# Fitting a minibinder to an Enterococcus DUF86 protein

How does a binder cover exposed aromatic rings when charged and polar side chains lie all around them? That is the problem posed by this largely helical site on a DUF86 domain-containing protein from Enterococcus. Burying a ring is usually favorable, but any polar neighbor that loses its water needs a new partner.

All structures and binding effects described here are inferred by computation, and none has been measured.

Target sequence: MEQKDKFSLTNIVIIIDEIRETVTKLGNSFFSFENDSDYQKSVAFSLTQVGEMIRHNLSDELKEKYADISWDHYRLFRNDLVHAYNTIDLKEIWYFVQNDLKPLEEYIRYILVEEQGR

Starting minibinder, 94 residues: QNIWPFFDNPRFAAPIRKRFERLLDFLEELRNDGDESDPDDFEELLDVLRNQFDTQADFAKYINDDDLYELVRKTPDLIEELEDEVRRRKRRDR

A model of the two together, with the target as the first chain:
Amino acid sequence: MEQKDKFSLTNIVIIIDEIRETVTKLGNSFFSFENDSDYQKSVAFSLTQVGEMIRHNLSDELKEKYADISWDHYRLFRNDLVHAYNTIDLKEIWYFVQNDLKPLEEYIRYILVEEQGR
Amino acid sequence: QNIWPFFDNPRFAAPIRKRFERLLDFLEELRNDGDESDPDDFEELLDVLRNQFDTQADFAKYINDDDLYELVRKTPDLIEELEDEVRRRKRRDR
């Protein structure tokens, strides 16, 4: 596995863990998320970084080899966060945090184990 | 146009600083140990690190935090130093 891909996958896992810490500290509910702009900003920044690493930093070769997840799902959500000025629905962000991060993290940890020793 | 014009809250600065500190720490490790990699692989890694910096810096410019701005200022200089080292290694290997 290329050094750049290992760096990017490892950092995506770290950022997902940081989102999880934020959710734990600030409240695991849409009510808490909806009513705290710092919470919203922290999560949005983190999701933008994850999506950008998937879009730009992961090689096409890696994404083609490990295609059991839709890498485009994460890239396109990042595009919505960056370009959907004042129109993004906080419920969409919350749904993404609650449903889409765990599958991504689990698959990335699988990739990191699978590529170990190769 | 920026979707997050209200990133001016100092409390938000700490997560961004932490990510810059990790980026800088990794760049310092590469500077100290940077003789081991194939030059092409090292160059690709530096392209990733520069993209990570650019992404983080886009958010940092809306946060009024002097420590964060110092980290933003220092990081490109270190990346450029490592890029120059890669160019020197490629010349030696020809």

The binder meets the target with its opening loop and first two helices. Each design below is made from the best one so far, the incumbent, and compared with it. Residues belong to the binder unless marked as the target's.

## Design 1: Phe6→Asp/Arg22→Trp/Phe59→His

Is there any binding benefit from Phe6→Asp/Arg22→Trp/Phe59→His?

Result: None. The set is a large predicted liability, with no reliable bound arrangement. In the incumbent, loop residue Phe6 leans on target Lys41, Arg22 in helix 1 pairs with target Glu18, and Phe59 in helix 2 covers target Phe45 and Thr48. The substitutions remove a positive charge and make hydrophobic positions polar, so the blame cannot be divided.

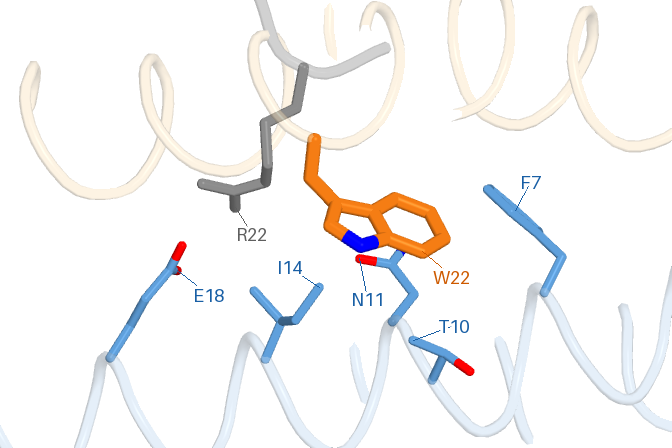
Arg22→Trp, with the old side chain gray, the new one orange, and target residues including Ile14 and Glu18 blue. Here and below, any dashes link polar atoms that lie close in one sampled model; the discussion ignores those that don't recur across predictions.

## Design 2: Gln1→Met/Phe12→Trp/Glu44→Tyr

Is the Gln1→Met/Phe12→Trp/Glu44→Tyr variant a stronger binder than the incumbent?

Result: No, it is predicted to be far weaker, and its placement is uncertain. Gln1 has no lasting contact, and replacing Glu44 should relieve repulsion from target Glu2. Phe12 in helix 1, however, fits against target Lys41, Ser42 and Phe45. Tryptophan may be too bulky there, though it is not tested alone.

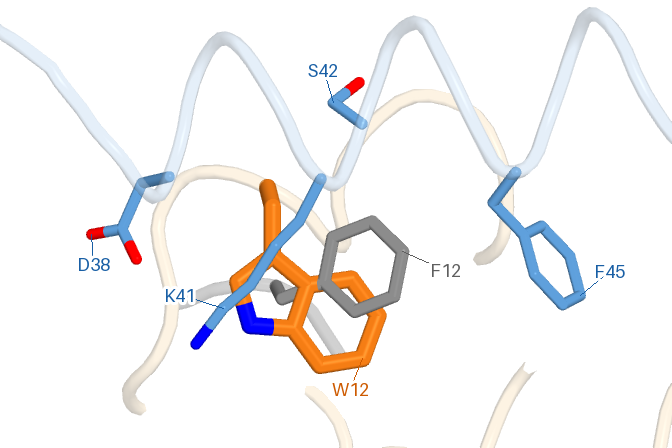
Phe12→Trp beside target Asp38, Lys41, Ser42 and Phe45.

## Design 3: Arg19→Tyr/Phe26→Gln

True or false: the Arg19→Tyr/Phe26→Gln variant and the incumbent bind about equally?

Result: False; predicted binding is far worse, and no credible complex emerges. Arg19 in helix 1 lies along target Ile15 and Phe45, forms a salt bridge with target Glu18, and hydrogen-bonds to target Ser46 and Gln49. Tyrosine has neither its charge nor its flexibility. Meanwhile, position 26 gives up the ring that meets target Phe7. Either loss could matter.

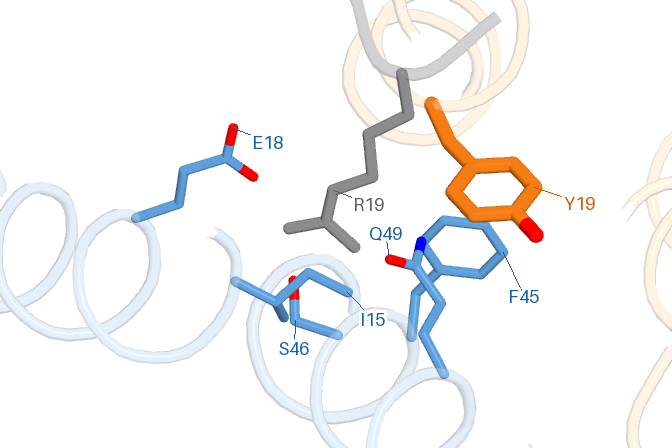
Arg19→Tyr among target Ile15, Glu18, Phe45, Ser46 and Gln49.

## Design 4: Phe7→Tyr/Arg19→Val/Val48→Thr

Does binding gain anything from Phe7→Tyr/Arg19→Val/Val48→Thr?

Result: No, the computed penalty is large, and the binder finds no dependable position. Valine cannot supply Arg19's polar bonds. The other substitutions put hydroxyls where binder Phe7 touches target Lys41 and where Val48 meets target Lys4, Phe7 and Asn57. Burying these without partners could add to the cost.

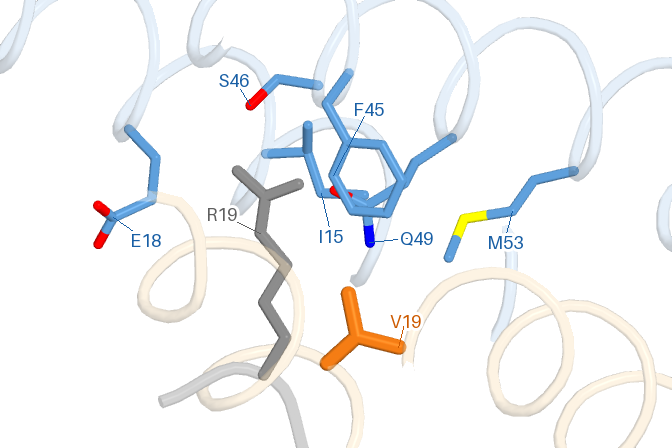
Arg19→Val near target Ile15, Glu18, Phe45 and Gln49.

## Design 5: Arg22→Asp/Leu45→His

Does Arg22→Asp/Leu45→His make a stronger binder?

Result: No, a much weaker one is predicted, without a well-defined complex. Aspartate puts a negative charge where Arg22 pairs with target Glu18, inviting repulsion. In helix 2, a polar ring replaces the leucine resting against target Gln3 and Phe7. Both are plausible causes.

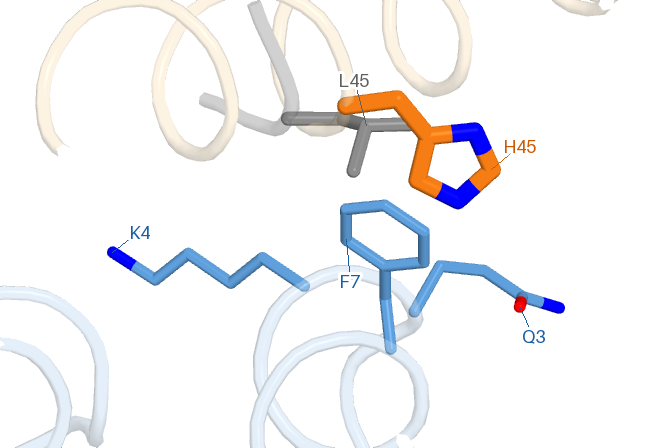
Leu45→His beside target Gln3, Lys4 and Phe7.

## Design 6: Ile16→Leu/Arg19→Asn/Arg22→Ser

Claim: Ile16→Leu/Arg19→Asn/Arg22→Ser leaves binding about the same. True or false?

Result: False; modelled binding is far worse, and the binder cannot be placed reliably. Short, neutral side chains replace the helix 1 arginines that pair with target Glu18, probably leaving that acid unsatisfied. Leucine also changes the shape presented to target Phe45, with unknown effect.

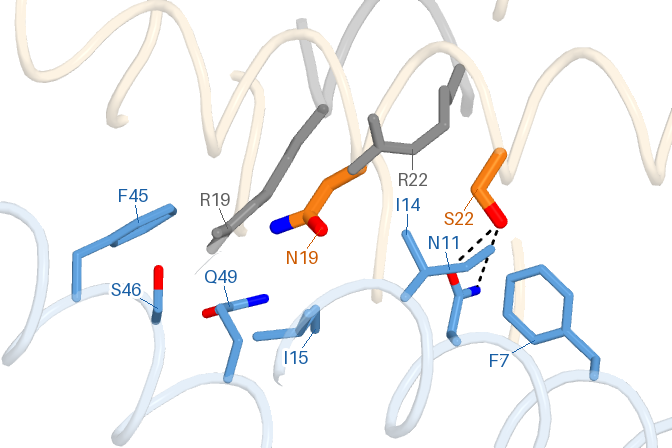
Arg19→Asn/Arg22→Ser near target Asn11, Ile14, Ile15 and Phe45.

## Design 7: Leu49→Met/Thr55→Val

Is there any binding benefit from Leu49→Met/Thr55→Val?

Result: Yes, a predicted benefit, and both helix 2 substitutions are carried forward. Met49 keeps leucine's contact with target Phe7. Val55 still touches target Gln49 and now reaches target Glu52, perhaps because a methyl suits their carbon stems better than a hydroxyl does.

Elsewhere, Arg11 gains a salt bridge with target Asp38 and Gln52 gains hydrogen bonds to target Gln49 and Asn57, while Arg19 sits less snugly against target Ser46. Neither substitution can be credited alone.

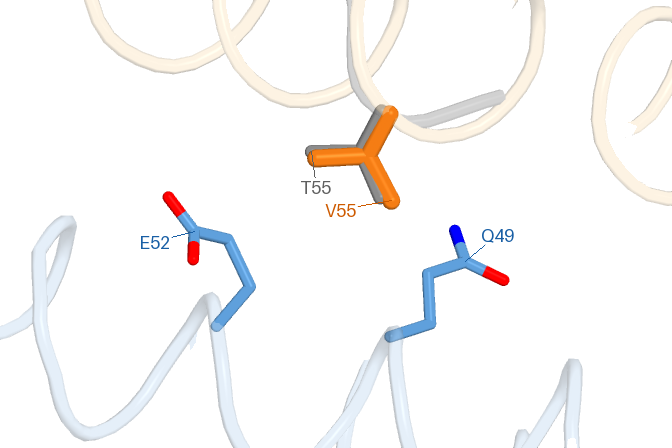
Thr55→Val beside target Gln49 and Glu52.

## Design 8: Gln52→Asn

Is the Gln52→Asn variant a stronger binder than the incumbent?

Result: No, it is predicted to be weaker. Gln52 extends from helix 2 to hydrogen-bond with target Gln49 and Asn57 while lying against target Met53. Asparagine, one carbon shorter, only grazes target Gln49 and Met53. Phe12 also loses touch with target Phe45, and Val55 with target Gln49. Since the amide is retained, reach is the likely problem.

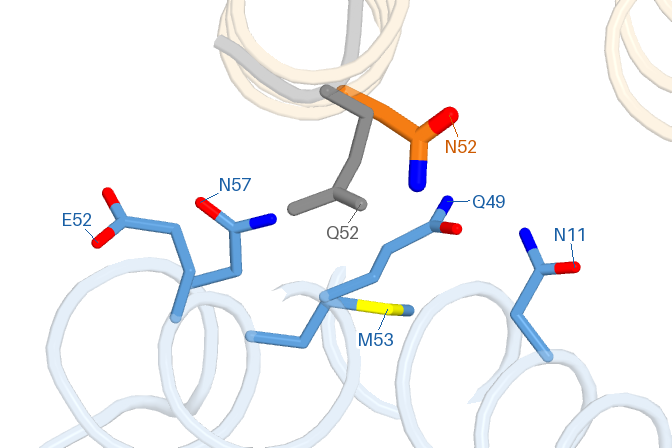
Gln52→Asn among target Gln49, Met53 and Asn57.

## Design 9: Phe7→Tyr/Val48→Leu/Phe59→Leu

True or false: the Phe7→Tyr/Val48→Leu/Phe59→Leu variant binds about as well as the incumbent?

Result: False; it is expected to bind far worse, and its docking is unresolved. Besides adding a hydroxyl near target Lys41, the design enlarges position 48 beside target Lys4, Phe7 and Asn57, and removes the ring covering target Phe45 and Thr48. These chemically mild substitutions may together spoil the fit.

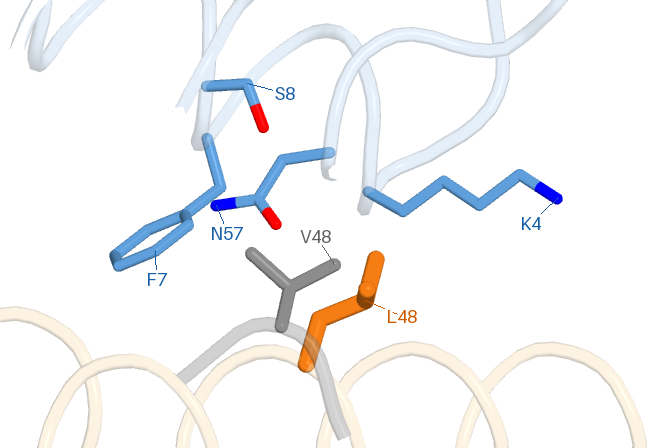
Val48→Leu near target Lys4, Phe7, Ser8 and Asn57.

## Design 10: Ile16→Thr

Does Ile16→Thr bring any binding benefit?

Result: None. It is a predicted liability. Ile16 in helix 1 rests on target Phe45, whereas the smaller, more polar threonine holds no steady contact. Gln52 shifts toward target Phe7, Ser8 and Asn11, and both it and Val55 lose interactions with target Gln49. The new contacts apparently cannot make up for less hydrophobic cover on target Phe45.

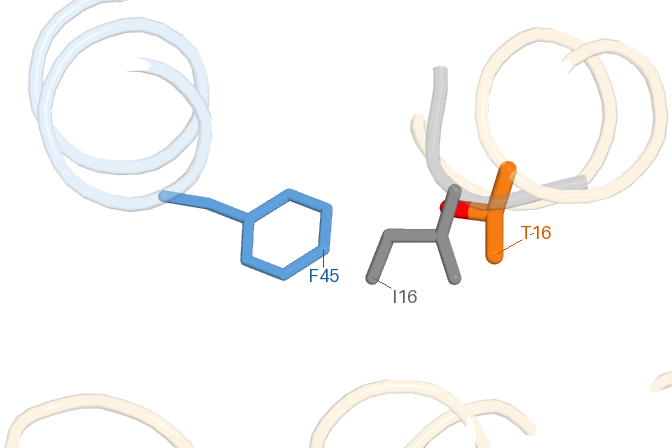
Ile16→Thr beside target Phe45.

## Design 11: Arg19→Tyr/Thr75→Phe

Does the Arg19→Tyr/Thr75→Phe variant bind more strongly than the incumbent?

Result: No, computed binding is far weaker, with no convincing complex. Thr75 in helix 3 has no regular contact with the target, so suspicion falls on losing Arg19's bonds to target Glu18, Ser46 and Gln49. An effect of Phe75 on the binder's own fold remains possible.

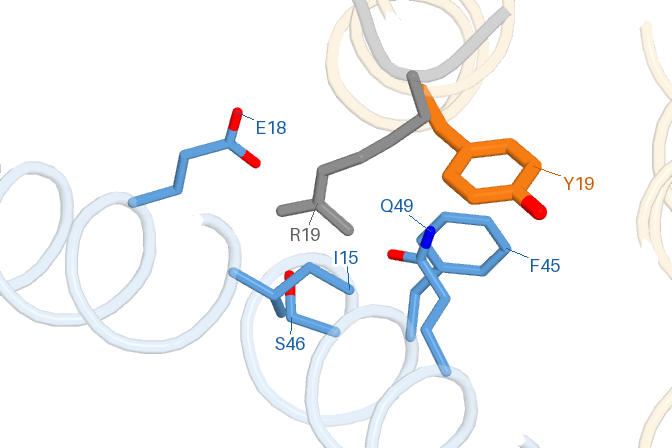
Arg19→Tyr near target Glu18, Ser46 and Gln49.

## Design 12: Asn2→Ser/Pro5→Ala/Arg19→Gln

Claim: the Asn2→Ser/Pro5→Ala/Arg19→Gln variant and the incumbent bind about equally. True or false?

Result: False; the variant is predicted to bind worse. Gln19 preserves contact with target Ile15 and Phe45 but loses arginine's salt bridge and hydrogen bonds, suggesting that filling the space does only part of the job. In the loop, Ser2 merely brushes target Tyr85, and Ala5 gives up proline's contact with that ring. Phe12, Gln52 and Gln56 also lose interactions, so the cause may be spread out.

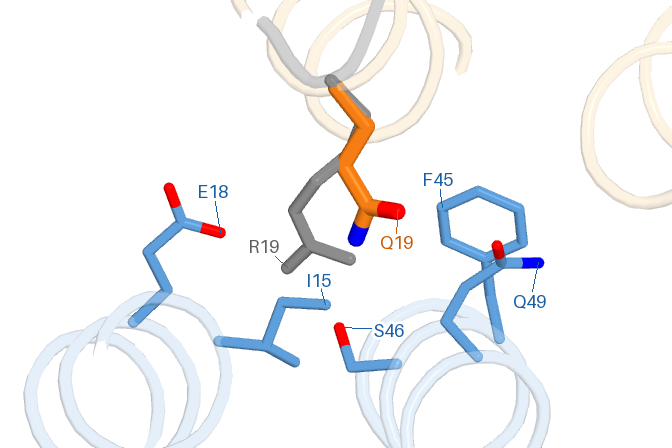
Arg19→Gln among target Ile15, Glu18, Phe45, Ser46 and Gln49.

## Design 13: Asn51→Phe/Gln52→Asn

Is there any binding benefit from Asn51→Phe/Gln52→Asn?

Result: None. The pair is a large predicted liability. In helix 2, Phe51 lies against target Glu52 and His56 but forfeits asparagine's hydrogen bonds to target Glu52 and Asn57. Asn52 loses glutamine's hydrogen bonds and only skims target Phe7 and Met53. Val55 slips off target Gln49 and Glu52, and Arg11 trades its salt bridge for contact with target Leu26. Removing polar bonds at adjacent positions may loosen this stretch of helix.

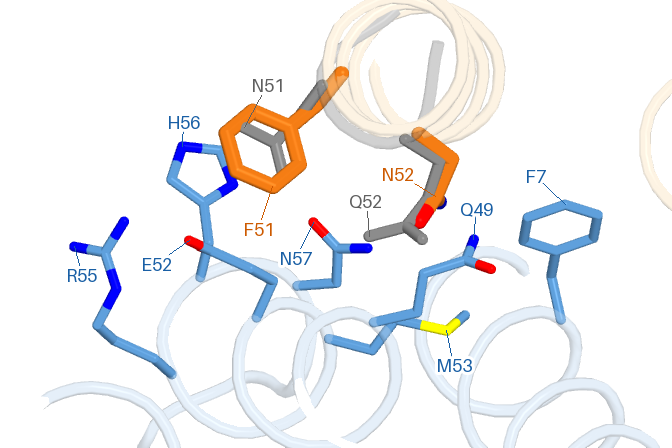
Asn51→Phe/Gln52→Asn near target Glu52, Met53, His56 and Asn57.

## Design 14: Arg19→His/Phe26→Leu/Leu45→Ile

Is the Arg19→His/Phe26→Leu/Leu45→Ile variant a stronger binder?

Result: No, it is modelled as far weaker, with no trustworthy placement. Histidine is shorter than arginine and mostly neutral, so it is probably a poor partner for target Glu18. Phe26 and Leu45 approach target Phe7 from different helices, and reshaping both could also disturb that ring's seat.

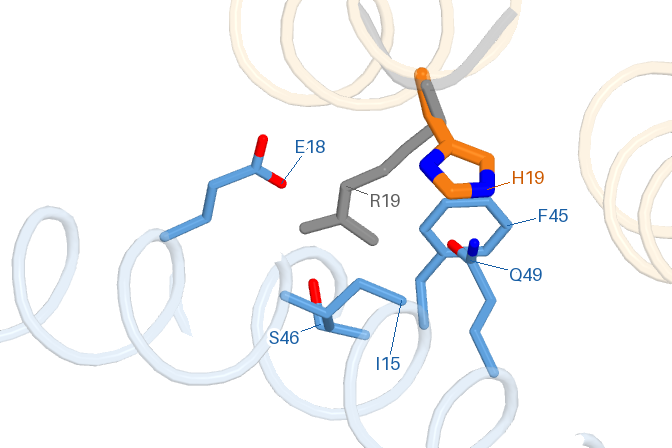
Arg19→His beside target Ile15, Glu18 and Phe45.

## Design 15: Phe6→Arg/Phe12→His/Lys18→Arg

True or false: Phe6→Arg/Phe12→His/Lys18→Arg leaves binding about the same?

Result: False; predicted binding is far better, and all three substitutions join the incumbent. In helix 1, position 12 leaves target Lys41, Ser42 and Phe45, and its new histidine hydrogen-bonds to target Asp38. Arg18 keeps lysine's salt bridge with target Glu18 and adds one with target Glu21. Arg6, like the incumbent's Phe6, hardly reaches target Lys41.

The loop also adjusts. Binder Phe7 gains contact with target Asp38 and Ser42, and the Asp8 backbone bonds to that aspartate as Asn9 and Arg11 lose bonds to it. Better pairing with the target's acids is a plausible explanation, although no substitution is isolated.

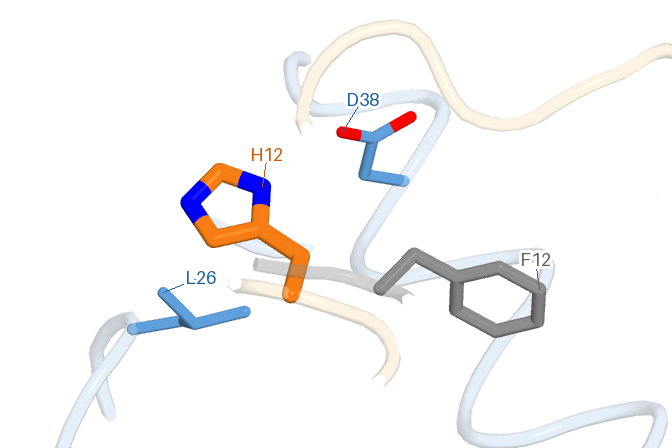
Phe12→His near target Leu26 and Asp38, with the old binder laid onto the new pose.

## Design 16: Pro5→Trp/Arg19→Tyr/Gln56→His

Does binding gain anything from Pro5→Trp/Arg19→Tyr/Gln56→His?

Result: No, a large loss is predicted, and no clear binding mode remains. In this incumbent, Pro5 only grazes target Lys41, as Gln56 does target Gln49, while Arg19 is extensively engaged around target Glu18. Losing the arginine is again the likeliest cause, though the rings at positions 5 and 56 could cause crowding.

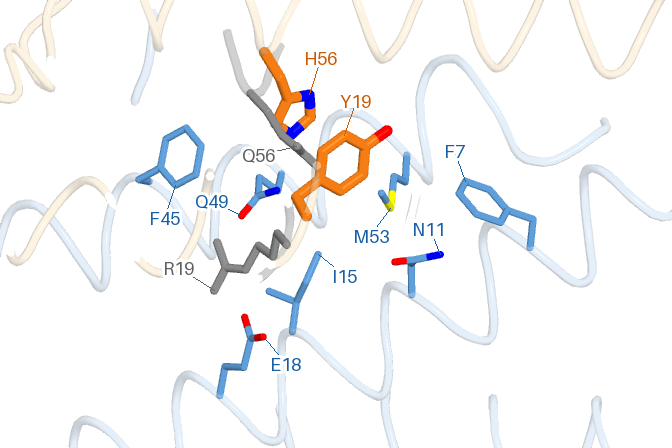
Arg19→Tyr/Gln56→His near target Glu18, Phe45, Gln49 and Met53.

## Design 17: Gln52→Met

Is the Gln52→Met variant a stronger binder than the incumbent?

Result: No, the two are predicted to be about equivalent, so glutamine stays. By now Gln52 touches target Phe7 and Met53 and hydrogen-bonds to target Ser8, Asn11 and Asn57. Methionine simply nestles against target Phe7 and Asn11. Asn51 gains a hydrogen bond to target Glu52, and target Gln49 regains contact with Val55 but loses its bond to Arg19. Given the asparagine result, length may matter more here than the amide.

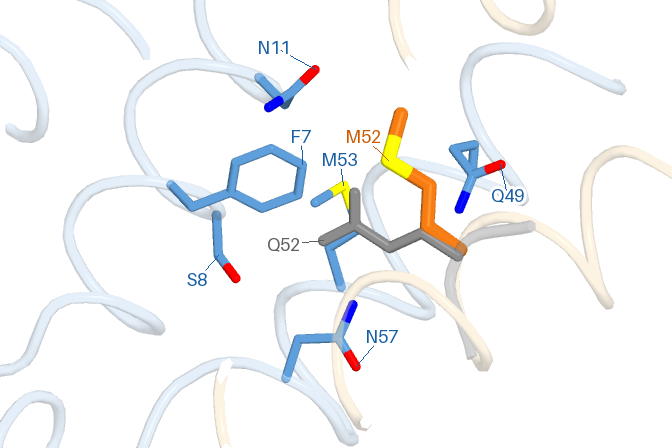
Gln52→Met among target Phe7, Ser8, Asn11, Met53 and Asn57.

## Design 18: Asn51→Phe

Claim: the Asn51→Phe variant and the incumbent bind about equally. True or false?

Result: False; the variant is predicted to bind better and becomes the incumbent. Asn51 touches target His56 and hydrogen-bonds to target Asn57. Phenylalanine spreads across both and target Glu52, and this broader contact may outweigh the lost bond. Trp4 gains a hydrogen bond to the backbone of target Val82, although some loop packing is lost. Target Gln49 loses its bond to Arg19 but engages Val55 and the Gln52 backbone.

The same substitution fares badly in design 13. Keeping Gln52 may be the difference, but the incumbent has also changed in between.

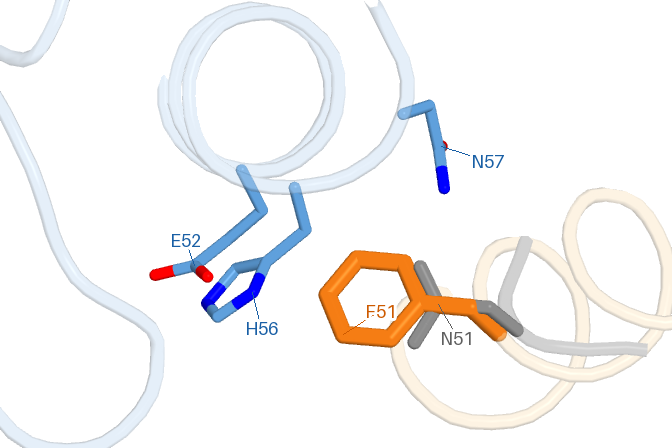
Asn51→Phe beside target Glu52, His56 and Asn57.

## Design 19: Ile16→Arg/Arg19→Lys/Asp58→Glu

Is there any binding benefit from Ile16→Arg/Arg19→Lys/Asp58→Glu?

Result: None. The predicted cost is large, and the complex is no longer well defined. Arginine brings charge to Ile16's hydrophobic spot on target Phe45. Lysine keeps Arg19's charge but lacks the broad, flat head that bonds with target Glu18 and Ser46. Glutamate lengthens a helix 2 side chain already hydrogen-bonded to target Asn79. Any of these could contribute.

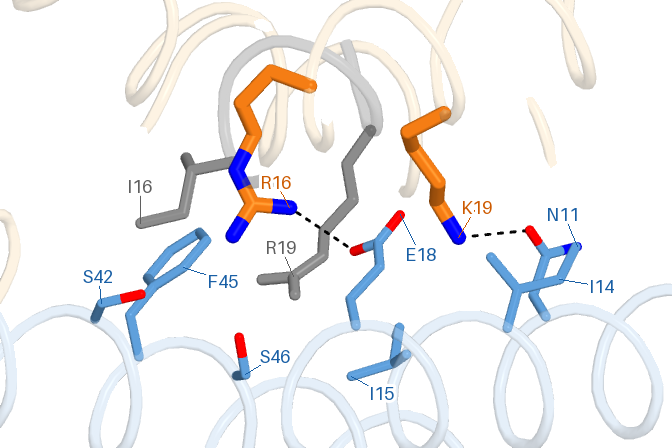
Ile16→Arg/Arg19→Lys near target Ile15, Glu18, Phe45 and Ser46.

## Which design comes out best?

Design 18 does, with far better predicted binding than the start and a confidently modelled interface. It carries Phe6→Arg/Phe12→His/Lys18→Arg/Leu49→Met/Asn51→Phe/Thr55→Val.

Final sequence: QNIWPRFDNPRHAAPIRRRFERLLDFLEELRNDGDESDPDDFEELLDVMRFQFDVQADFAKYINDDDLYELVRKTPDLIEELEDEVRRRKRRDR

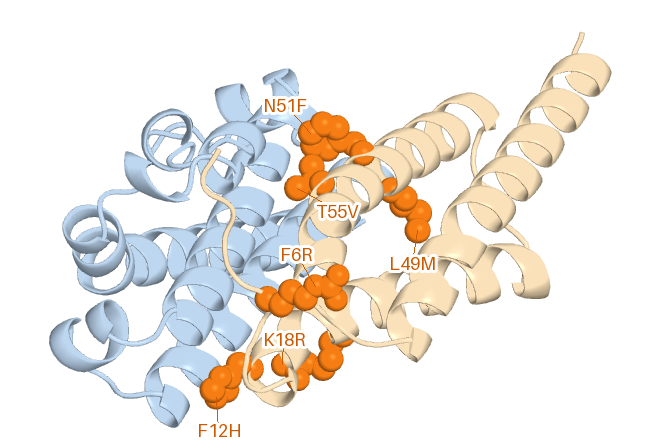
The whole final complex, with the target pale blue, the binder pale orange, and side chains that differ from the start as orange spheres.

## What does this target want from a binder?

The predictions favor hydrophobic cover for the target's rings. Phe26, Leu45, Val48 and Met49 surround target Phe7, while binder Trp4, Phe7, Ile16, Phe59 and Tyr62 gather around target Phe45. Of these, only Ile16 is tested alone, and it is preferred to threonine.

They also favor positive charges and hydrogen-bond donors along helix 1: Arg18, Arg19 and Arg22 at target Glu18, Arg18 also at target Glu21, and His12 at target Asp38. Every design that replaces Arg19 fares worse, although each carries other substitutions too.

On helix 2, the modelled preference is for an aromatic ring at position 51 beside a long side chain at 52, where glutamine and methionine perform alike when compared next to Asn51. A small nonpolar valine at 55 is favored in company with Met49.

The predictions argue against shortening position 52 or making position 16 small and polar. Less directly, they warn against removing the arginines facing target Glu18, and against reshaping several contacts around the target's rings at once.